# Edits to a nanobody against the NETI protein

The target is the NETI protein from Bacillales.

Target sequence: MASYEEFLEEKSKIDELVEKGYRIGKVEENLSGAFVDFERPNEKKQSEKKQLHILNPDTRKYFSNLLIAQQKNK

Starting nanobody, numbered sequentially rather than by an antibody scheme: DVQLVESGGGLVQPGGSLRLSCAASGFTLSSADMSWFRQAPGKEREFIGAIFWLIGITYYADSEKGRFTISRDNSKNTLYLQMNSLRPEDTAVYYCAARRTRYSGGSPRYDYWGQGTLVTVSS

Predicted starting complex, target first:
């Protein structure tokens, strides 16, 4: 099982959104994975939204740490 | 030009400790995910762990039992692997690798690799 490669692939998608200014919003988790919403404000006070479907358990740990860091920086 | 150069390998007795260094040039080390791998004779390359640029946390392979610690010194642009309680099974060539997340596609591939440093654990 090449689980670290699967994790790095999903992490890369998360990191790309964060680099573009997105922040984690709503998360829906179940036994089949997590649906993670990402939001970015614009000048018109509207949100740009993206969603990722995260399957790997280590990726769930990663975005949980990111979410905690996100909350503390506000 | 990007370059990664490992150092600190050598012969060490079982139970000993060793710290490996990976000096980076051509990019800022803190702007990339940095990882350690090893390859023992006759075996596939094995992921040890990583330190991630975005939030600075470390991640270790499930097979690691807490004997190895990854750290970095941004002022020296250098990645470290502290290895404790070494065993003969830790004998391998150790590689550092870098992955920059700006590239699209979600590829798990590492863009840059060092030449490796040999660690031999033997009586």
């Amino acid at each position: 099982m090449a689980s670290y490669e699967e994790f790095l692939e999903e992490k890369s998608k998360i990191d790309e959104l964060v680099e573009k200014g997105y922040r984690i919003g709503k998360v829906e988790e179940n036994l089949s994975g997590a649906f993670v919403d990402f939001e970015r404000p614009n000048e018109k006070k509207q949100s740009e939204k993206k969603q990722l479907h995260i399957l790997n358990p280590d990726t769930r740990k990663y975005f949980s740490n990111l979410l905690i860091a996100q909350q503390k920086n506000k | 030009d990007v370059q990664l150069v490992e150092s600190g390998g050598g012969l060490v007795q079982p139970g000993g400790s060793l710290r490996l260094s990976c000096a980076a040039s051509g990019f800022t080390l803190s702007s990339a995910d940095m990882s350690w791998f090893r390859q023992a004779p006759g075996k596939e390359r094995e992921f040890i762990g990583a330190i991630f640029w975005l939030i600075g946390i470390t991640y270790y392979a499930d097979s690691e039992k807490g004997r190895f610690t990854i750290s970095r010194d941004n002022s020296k642009n250098t990645l470290y692997l502290q290895m404790n309680s070494l065993r003969p099974e830790d004998t391998a060539v150790y590689y550092c690798a870098a992955r920059r997340t700006r590239y699209s596609g979600g590829s798990p591939r590492y863009d840059y690799w060092g030449q490796g440093t040999l660690v031999t654990v033997s009586s």

All structures and changes in binding are computed predictions, not measurements.

## Trial 1: I to F at position 57

With I to F at position 57, the binder is predicted to hold the target more loosely, so the starting design remains the running best. In CDR2, I57 rests against target N65. The phenylalanine lies on target K61 and Y62 instead, and binder F52 loses target L8. The new packing apparently does not repay these losses.

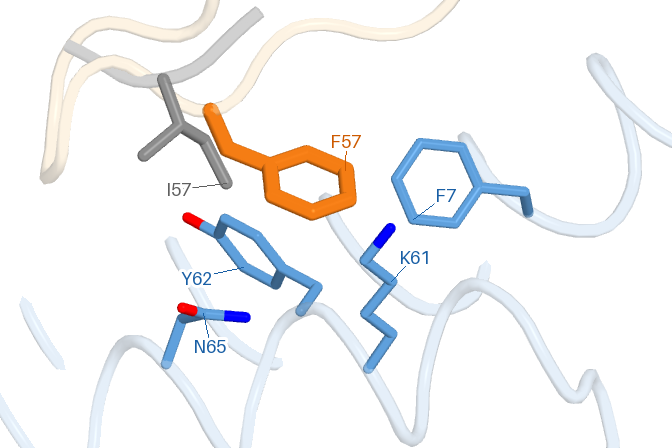
I to F at position 57, with the old side chain gray, the new one orange, and target F7, K61, Y62 and N65 blue. Here and below, any dashes link polar atoms that lie close in one sampled model; the description keeps to bonds found in a majority of the models.

## Trial 2: Y to K at position 110

Carrying Y to K at position 110, the binder is predicted to bind worse than the running best. The CDR3 tyrosine covers target L8, a nonpolar partner that probably suits a ring better than a charge. The variant cannot be placed reliably, so its contacts are unknown.

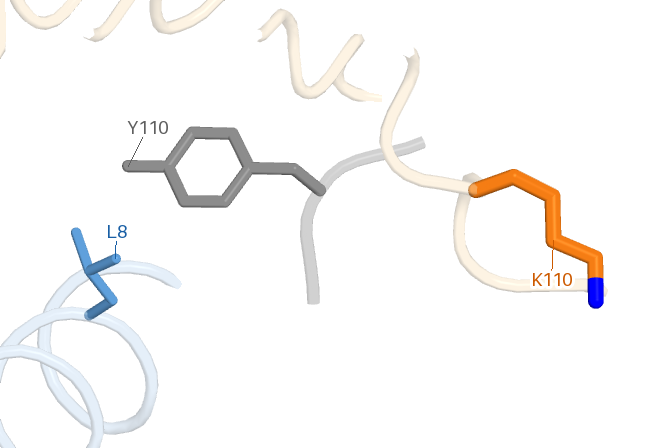
Y to K at position 110 near target L8, with the variant laid onto the earlier pose.

## Trial 3: D to L at position 33, G to A at position 106

Predicted binding after D to L at position 33 and G to A at position 106 is far worse than that of the running best. D33 in CDR1 forms a salt bridge with target K11, while G106 in CDR3 only grazes target E9 and S12. Losing the charge pair is a plausible cause, but the new pose is uncertain and neither edit is tested alone.

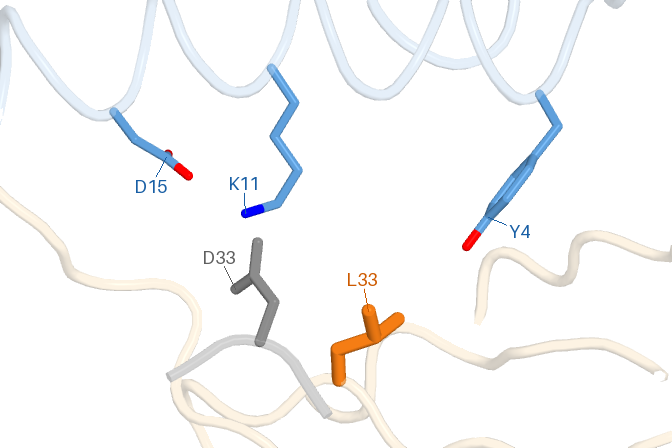
D to L at position 33, with target Y4, K11 and D15.

## Trial 4: P to V at position 108

The edit is P to V at position 108, and the predicted outcome is an improvement. This CDR3 residue exchanges packing against target E5 for target L8, likely a better match for a hydrophobic side chain. The edit is carried forward.

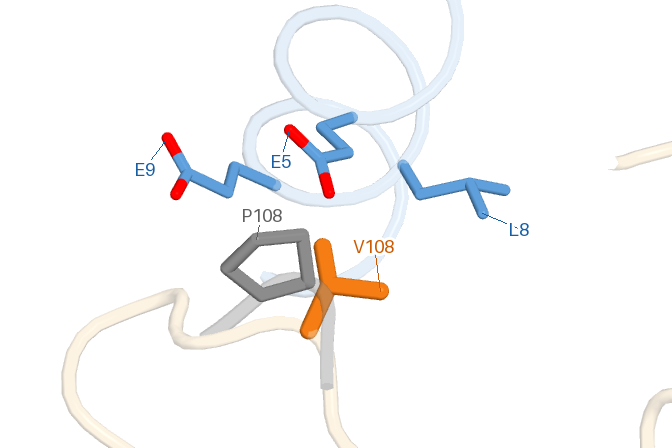
P to V at position 108, with target E5, L8 and E9.

## Trial 5: I to Y at position 57

Upon I to Y at position 57, the complex is predicted to form more readily, and the edit is kept. Tyrosine reaches target K61 and Y62 while retaining the contact with target N65 that phenylalanine gives up, which may explain the difference. The pose also shifts: binder F52 trades target Y62 for Y4, and binder R99 loses its hydrogen bond to target S12.

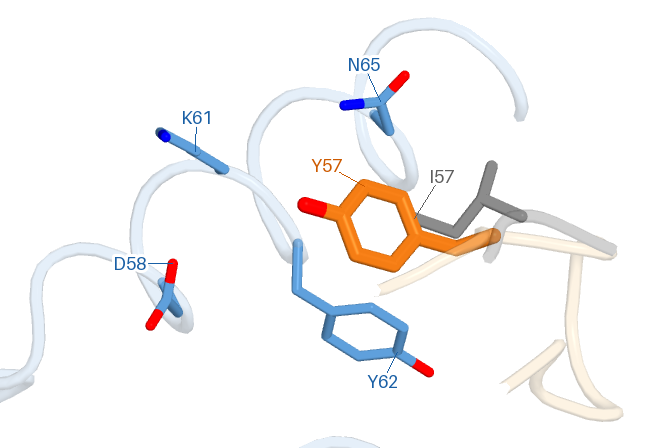
I to Y at position 57, with target D58, K61, Y62 and N65.

## Trial 6: A to Y at position 32, T to S at position 101

With A to Y at position 32 and T to S at position 101, the binder is predicted to bind more tightly, and both edits join the running best. Position 32 in CDR1 has no lasting target contact before or after. In CDR3, T101 has none by this stage, whereas serine hydrogen-bonds to target K11 and D15. Binder R100 also gains a salt bridge with target E19, and binder Y103 meets target K13. The contacts point toward serine, but the edits are not separated.

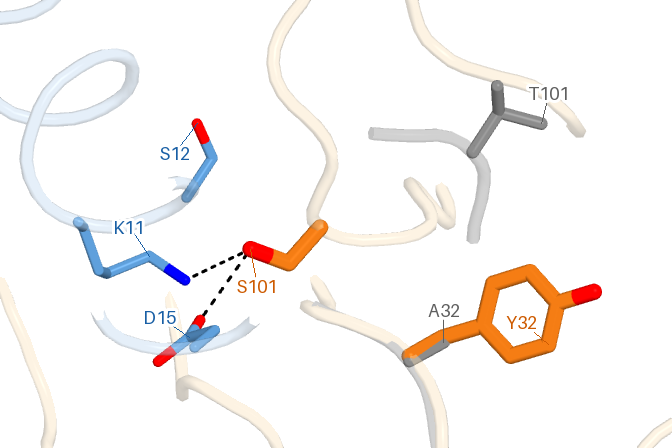
T to S at position 101 and A to Y at position 32 near target K11, S12 and D15, with the old binder laid onto the new pose.

## Trial 7: S to Y at position 101, V to N at position 108

Carrying S to Y at position 101 and V to N at position 108, the binder is expected to bind much like the running best, and neither edit is kept. Tyrosine gives up serine's hydrogen bonds but spreads over target S12, D15, E16 and E19, hydrogen-bonding to the last. Asparagine loses valine's packing against target E5 and L8. Gains and losses may cancel.

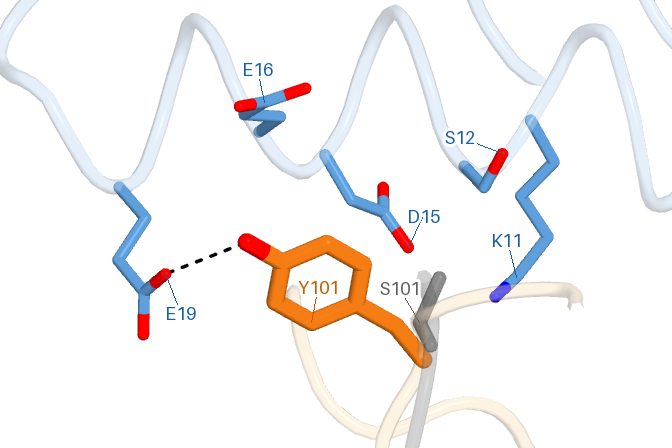
S to Y at position 101, with target K11, S12, D15, E16 and E19.

## Trial 8: I to T at position 55

Modelled binding after I to T at position 55 is worse than that of the running best. This CDR2 isoleucine spans Y62, N65 and L66 on a target helix. The smaller, more polar threonine keeps only L66, suggesting that nonpolar coverage matters here.

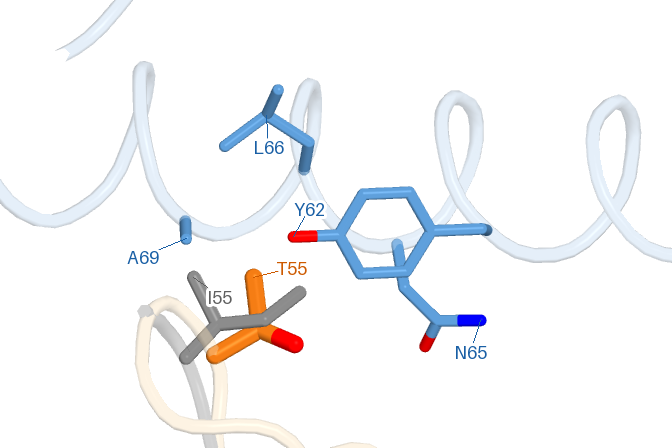
I to T at position 55, with target Y62, N65, L66 and A69.

## Trial 9: I to V at position 55

The edit is I to V at position 55, and the computed outcome is a decline. Valine keeps target N65 and L66 but misses Y62, and binder Y59 loses its hydrogen bond to target D58. Since valine is also hydrophobic, reach seems to count too.

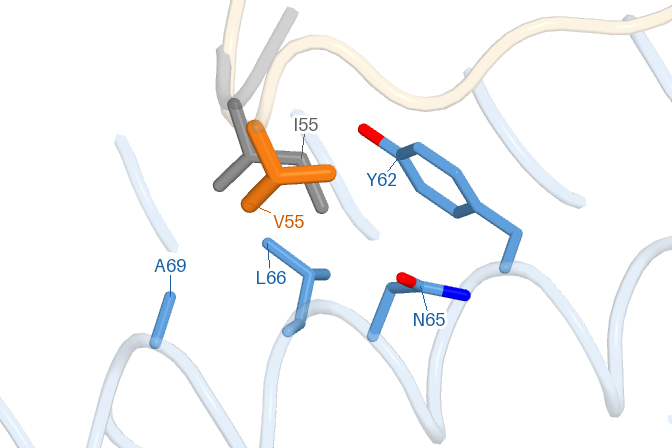
I to V at position 55, with target Y62, N65, L66 and A69.

## Trial 10: V to G at position 108

Upon V to G at position 108, the complex is predicted to form less readily. Valine sits against target E5 and L8, whereas glycine only brushes L8, which binder F52 also loses. Removing the side chain probably leaves this hydrophobic spot poorly covered and may loosen the loop.

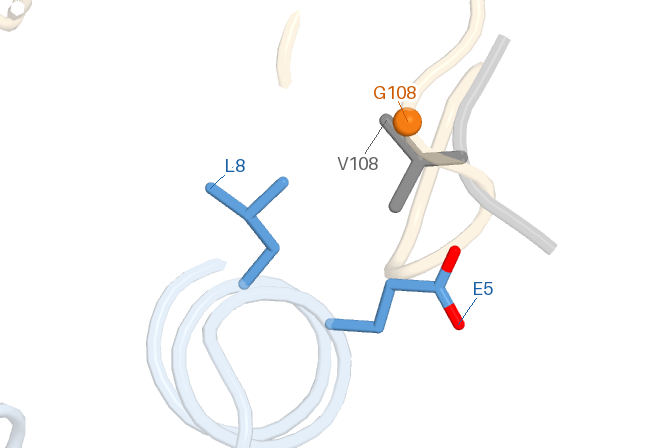
V to G at position 108, with target E5 and L8.

## Trial 11: W to K at position 53

With W to K at position 53, the binder is predicted to bind about as tightly as the running best, which stands. The CDR2 tryptophan hydrogen-bonds to target D15 and leans on E19. Lysine forms a salt bridge with target E19 instead, apparently a fair exchange on this acidic patch, although binder R100 loses its own bridge there.

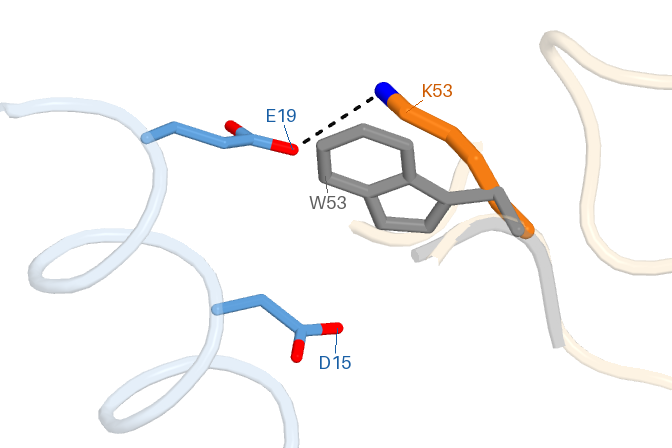
W to K at position 53, with target D15 and E19.

## Trial 12: D to T at position 33

Carrying D to T at position 33, the binder is predicted to bind far worse than the running best. Neutral threonine loses the salt bridge with target K11 and merely skims target Y4. The pose shifts, with binder W53 leaving target D15 and E19 and binder L54 leaving target V18. This suggests that aspartate anchors the pose despite the nearby negative charge of target D15.

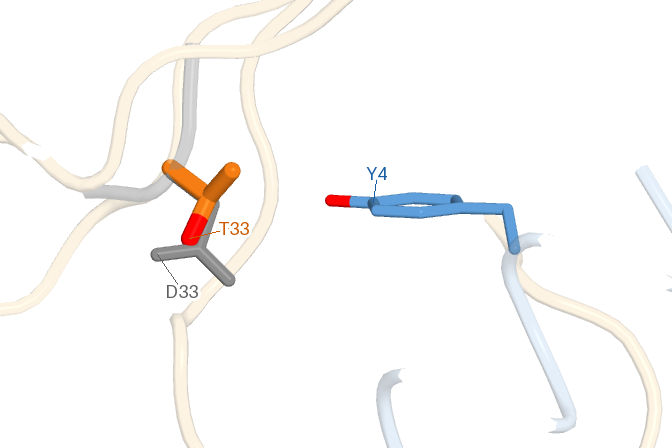
D to T at position 33 near target Y4, with the old binder laid onto the new pose.

## Trial 13: Y to D at position 59, R to P at position 100

Computed binding after Y to D at position 59 and R to P at position 100 is far worse than that of the running best. Y59 in CDR2 lies against target Y4, F7 and D58 and hydrogen-bonds to D58. Aspartate replaces all this with a like charge beside target D58. In CDR3, proline removes the salt bridge with target E19. Either edit could account for the drop.

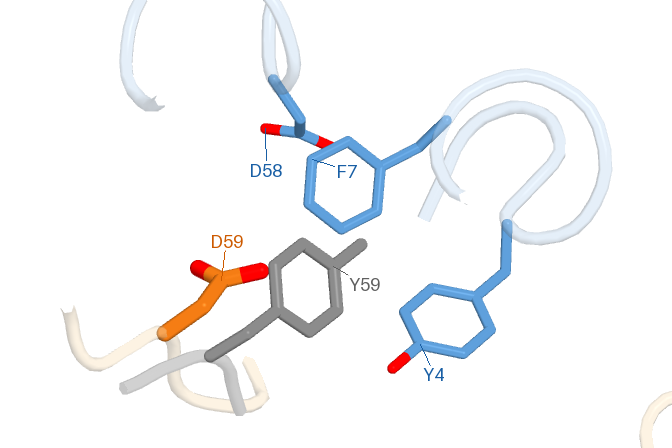
Y to D at position 59, with target Y4, F7 and D58.

## Trial 14: Y to I at position 110

The edit is Y to I at position 110, and the predicted outcome is a large decline. The tyrosine now only grazes target Y4 and isoleucine makes no lasting contact, so direct contacts do not explain it. Binder F52, W53 and R100 lose contacts with target L8, D15 and E19 respectively, so the ring may help support the binding loops.

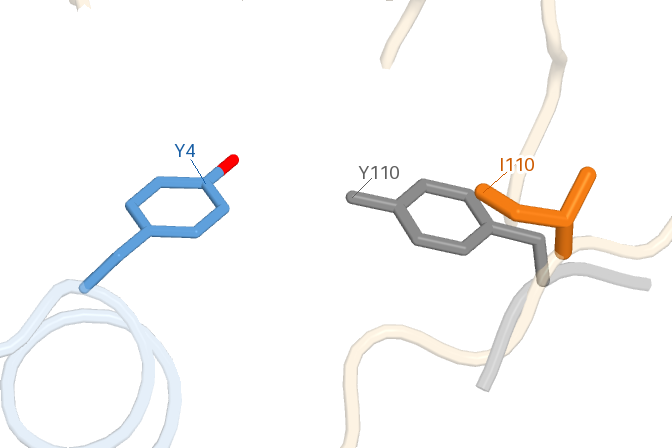
Y to I at position 110, with target Y4.

## Trial 15: I to H at position 55

Upon I to H at position 55, the complex is expected to form less readily. Histidine retains target Y62, N65 and L66 and adds a hydrogen bond to the L66 backbone, so local contacts do not account for the decline. The cost may lie in burying a polar ring, or in binder R100 and Y103 losing target E19 and K13 respectively.

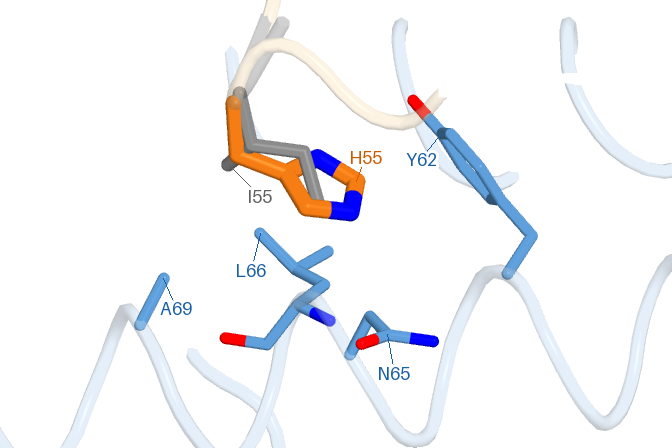
I to H at position 55, with target Y62, N65, L66 and A69.

## Trial 16: D to E at position 33

With D to E at position 33, the binder is predicted to bind more loosely. Glutamate keeps the charge but hydrogen-bonds to target Y4 instead of pairing with K11, and binder W53 and L54 again lose contacts. The salt bridge appears to need aspartate's shorter length as well as its charge.

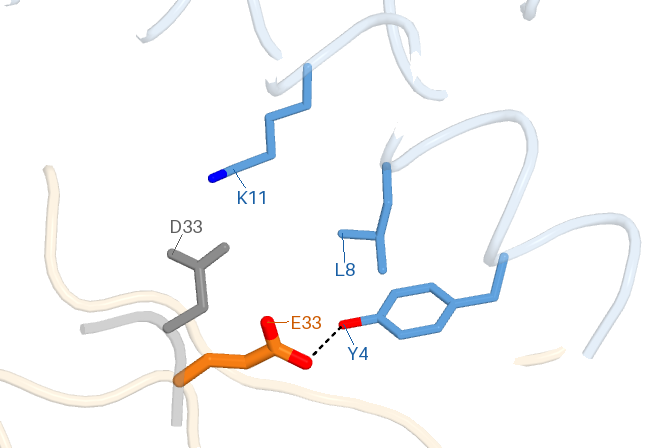
D to E at position 33, with target Y4, L8 and K11.

## Trial 17: A to D at position 50

Carrying A to D at position 50, the binder is predicted to bind much like the running best, and the edit is dropped. The CDR2 alanine scarcely reaches target Y4, while aspartate hydrogen-bonds to it. Lost hydrogen bonds from binder Y59 to target D58 and binder S101 to target K11 may offset that gain.

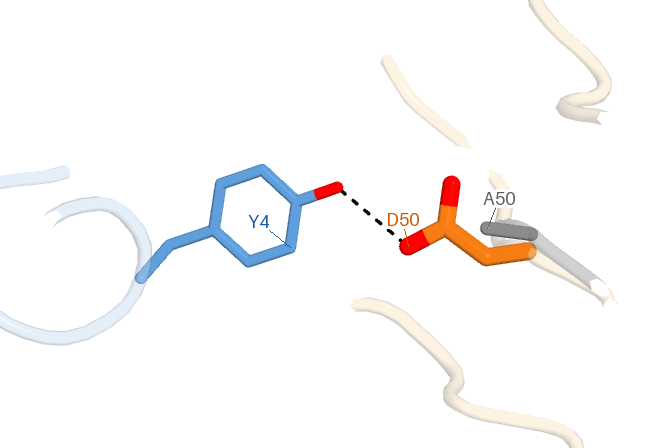
A to D at position 50, with target Y4.

## Trial 18: G to Y at position 106

Modelled binding after G to Y at position 106 is on par with that of the running best, which is retained. Glycine only skims target E5 and E9, whereas tyrosine lies across E5, E6 and E9. Binder W53, R100 and S101 each lose a polar contact, perhaps cancelling the added packing.

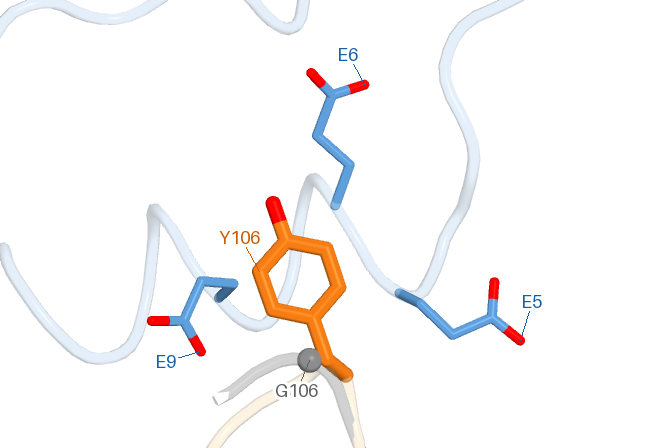
G to Y at position 106, with target E5, E6 and E9.

## Trial 19: R to P at position 100, V to A at position 108

Upon R to P at position 100 and V to A at position 108, the complex is predicted to form far less readily. Proline loses the salt bridge with target E19, alanine hardly reaches target E5 and L8, and binder S101 lets go of target K11 and D15. Proline may distort CDR3, but its share cannot be separated from that of the lost valine.

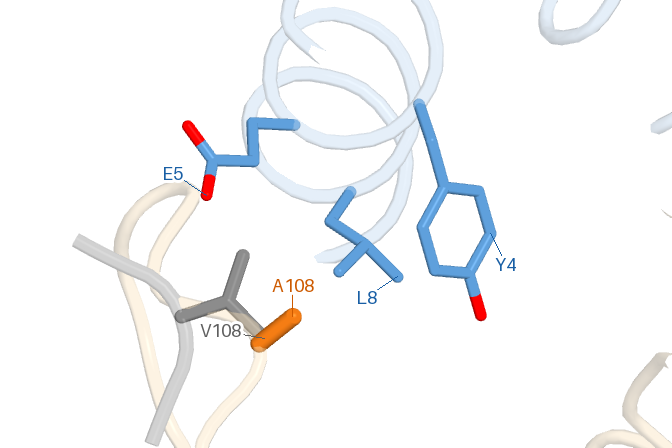
V to A at position 108, with target Y4, E5 and L8.

## The final design

The overall best is the design from trial 6, carrying A to Y at position 32, I to Y at position 57, T to S at position 101 and P to V at position 108. It is predicted to bind far better than the start, and its interface is modelled with confidence.

Final sequence: DVQLVESGGGLVQPGGSLRLSCAASGFTLSSYDMSWFRQAPGKEREFIGAIFWLIGYTYYADSEKGRFTISRDNSKNTLYLQMNSLRPEDTAVYYCAARRSRYSGGSVRYDYWGQGTLVTVSS

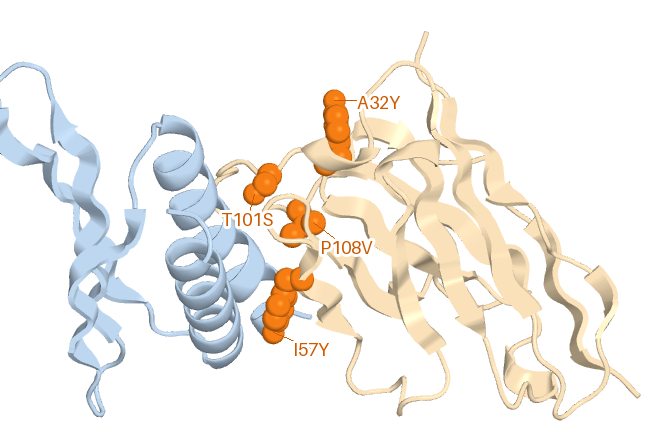
The final complex, with the target pale blue, the binder pale orange and the side chains that differ from the start as orange spheres.

## What this target wants from a binder

The predictions favor a short acidic side chain at binder position 33, paired with target K11, alongside aromatic and hydrophobic packing from CDR2. Binder F52 covers target F7, L8 and K11, binder I55 spans target Y62, N65 and L66, binder Y57 meets target Y62 and N65, and binder Y59 both packs and hydrogen-bonds at target D58.

In CDR3, they favor valine at 108 against target L8, and tyrosine at 110 despite its slight direct contact. Binder S101 and R100 supply polar partners for target K11, D15 and E19, although neither position is tested alone.

The predictions disfavor neutralizing or lengthening binder D33, smaller or more polar residues at 55, phenylalanine at 57, glycine at 108, and lysine or isoleucine at 110. Aspartate at 59 and proline at 100 are suspect, though only from paired edits. New contacts at 50, 53 and 106 come with losses elsewhere and bring no predicted gain.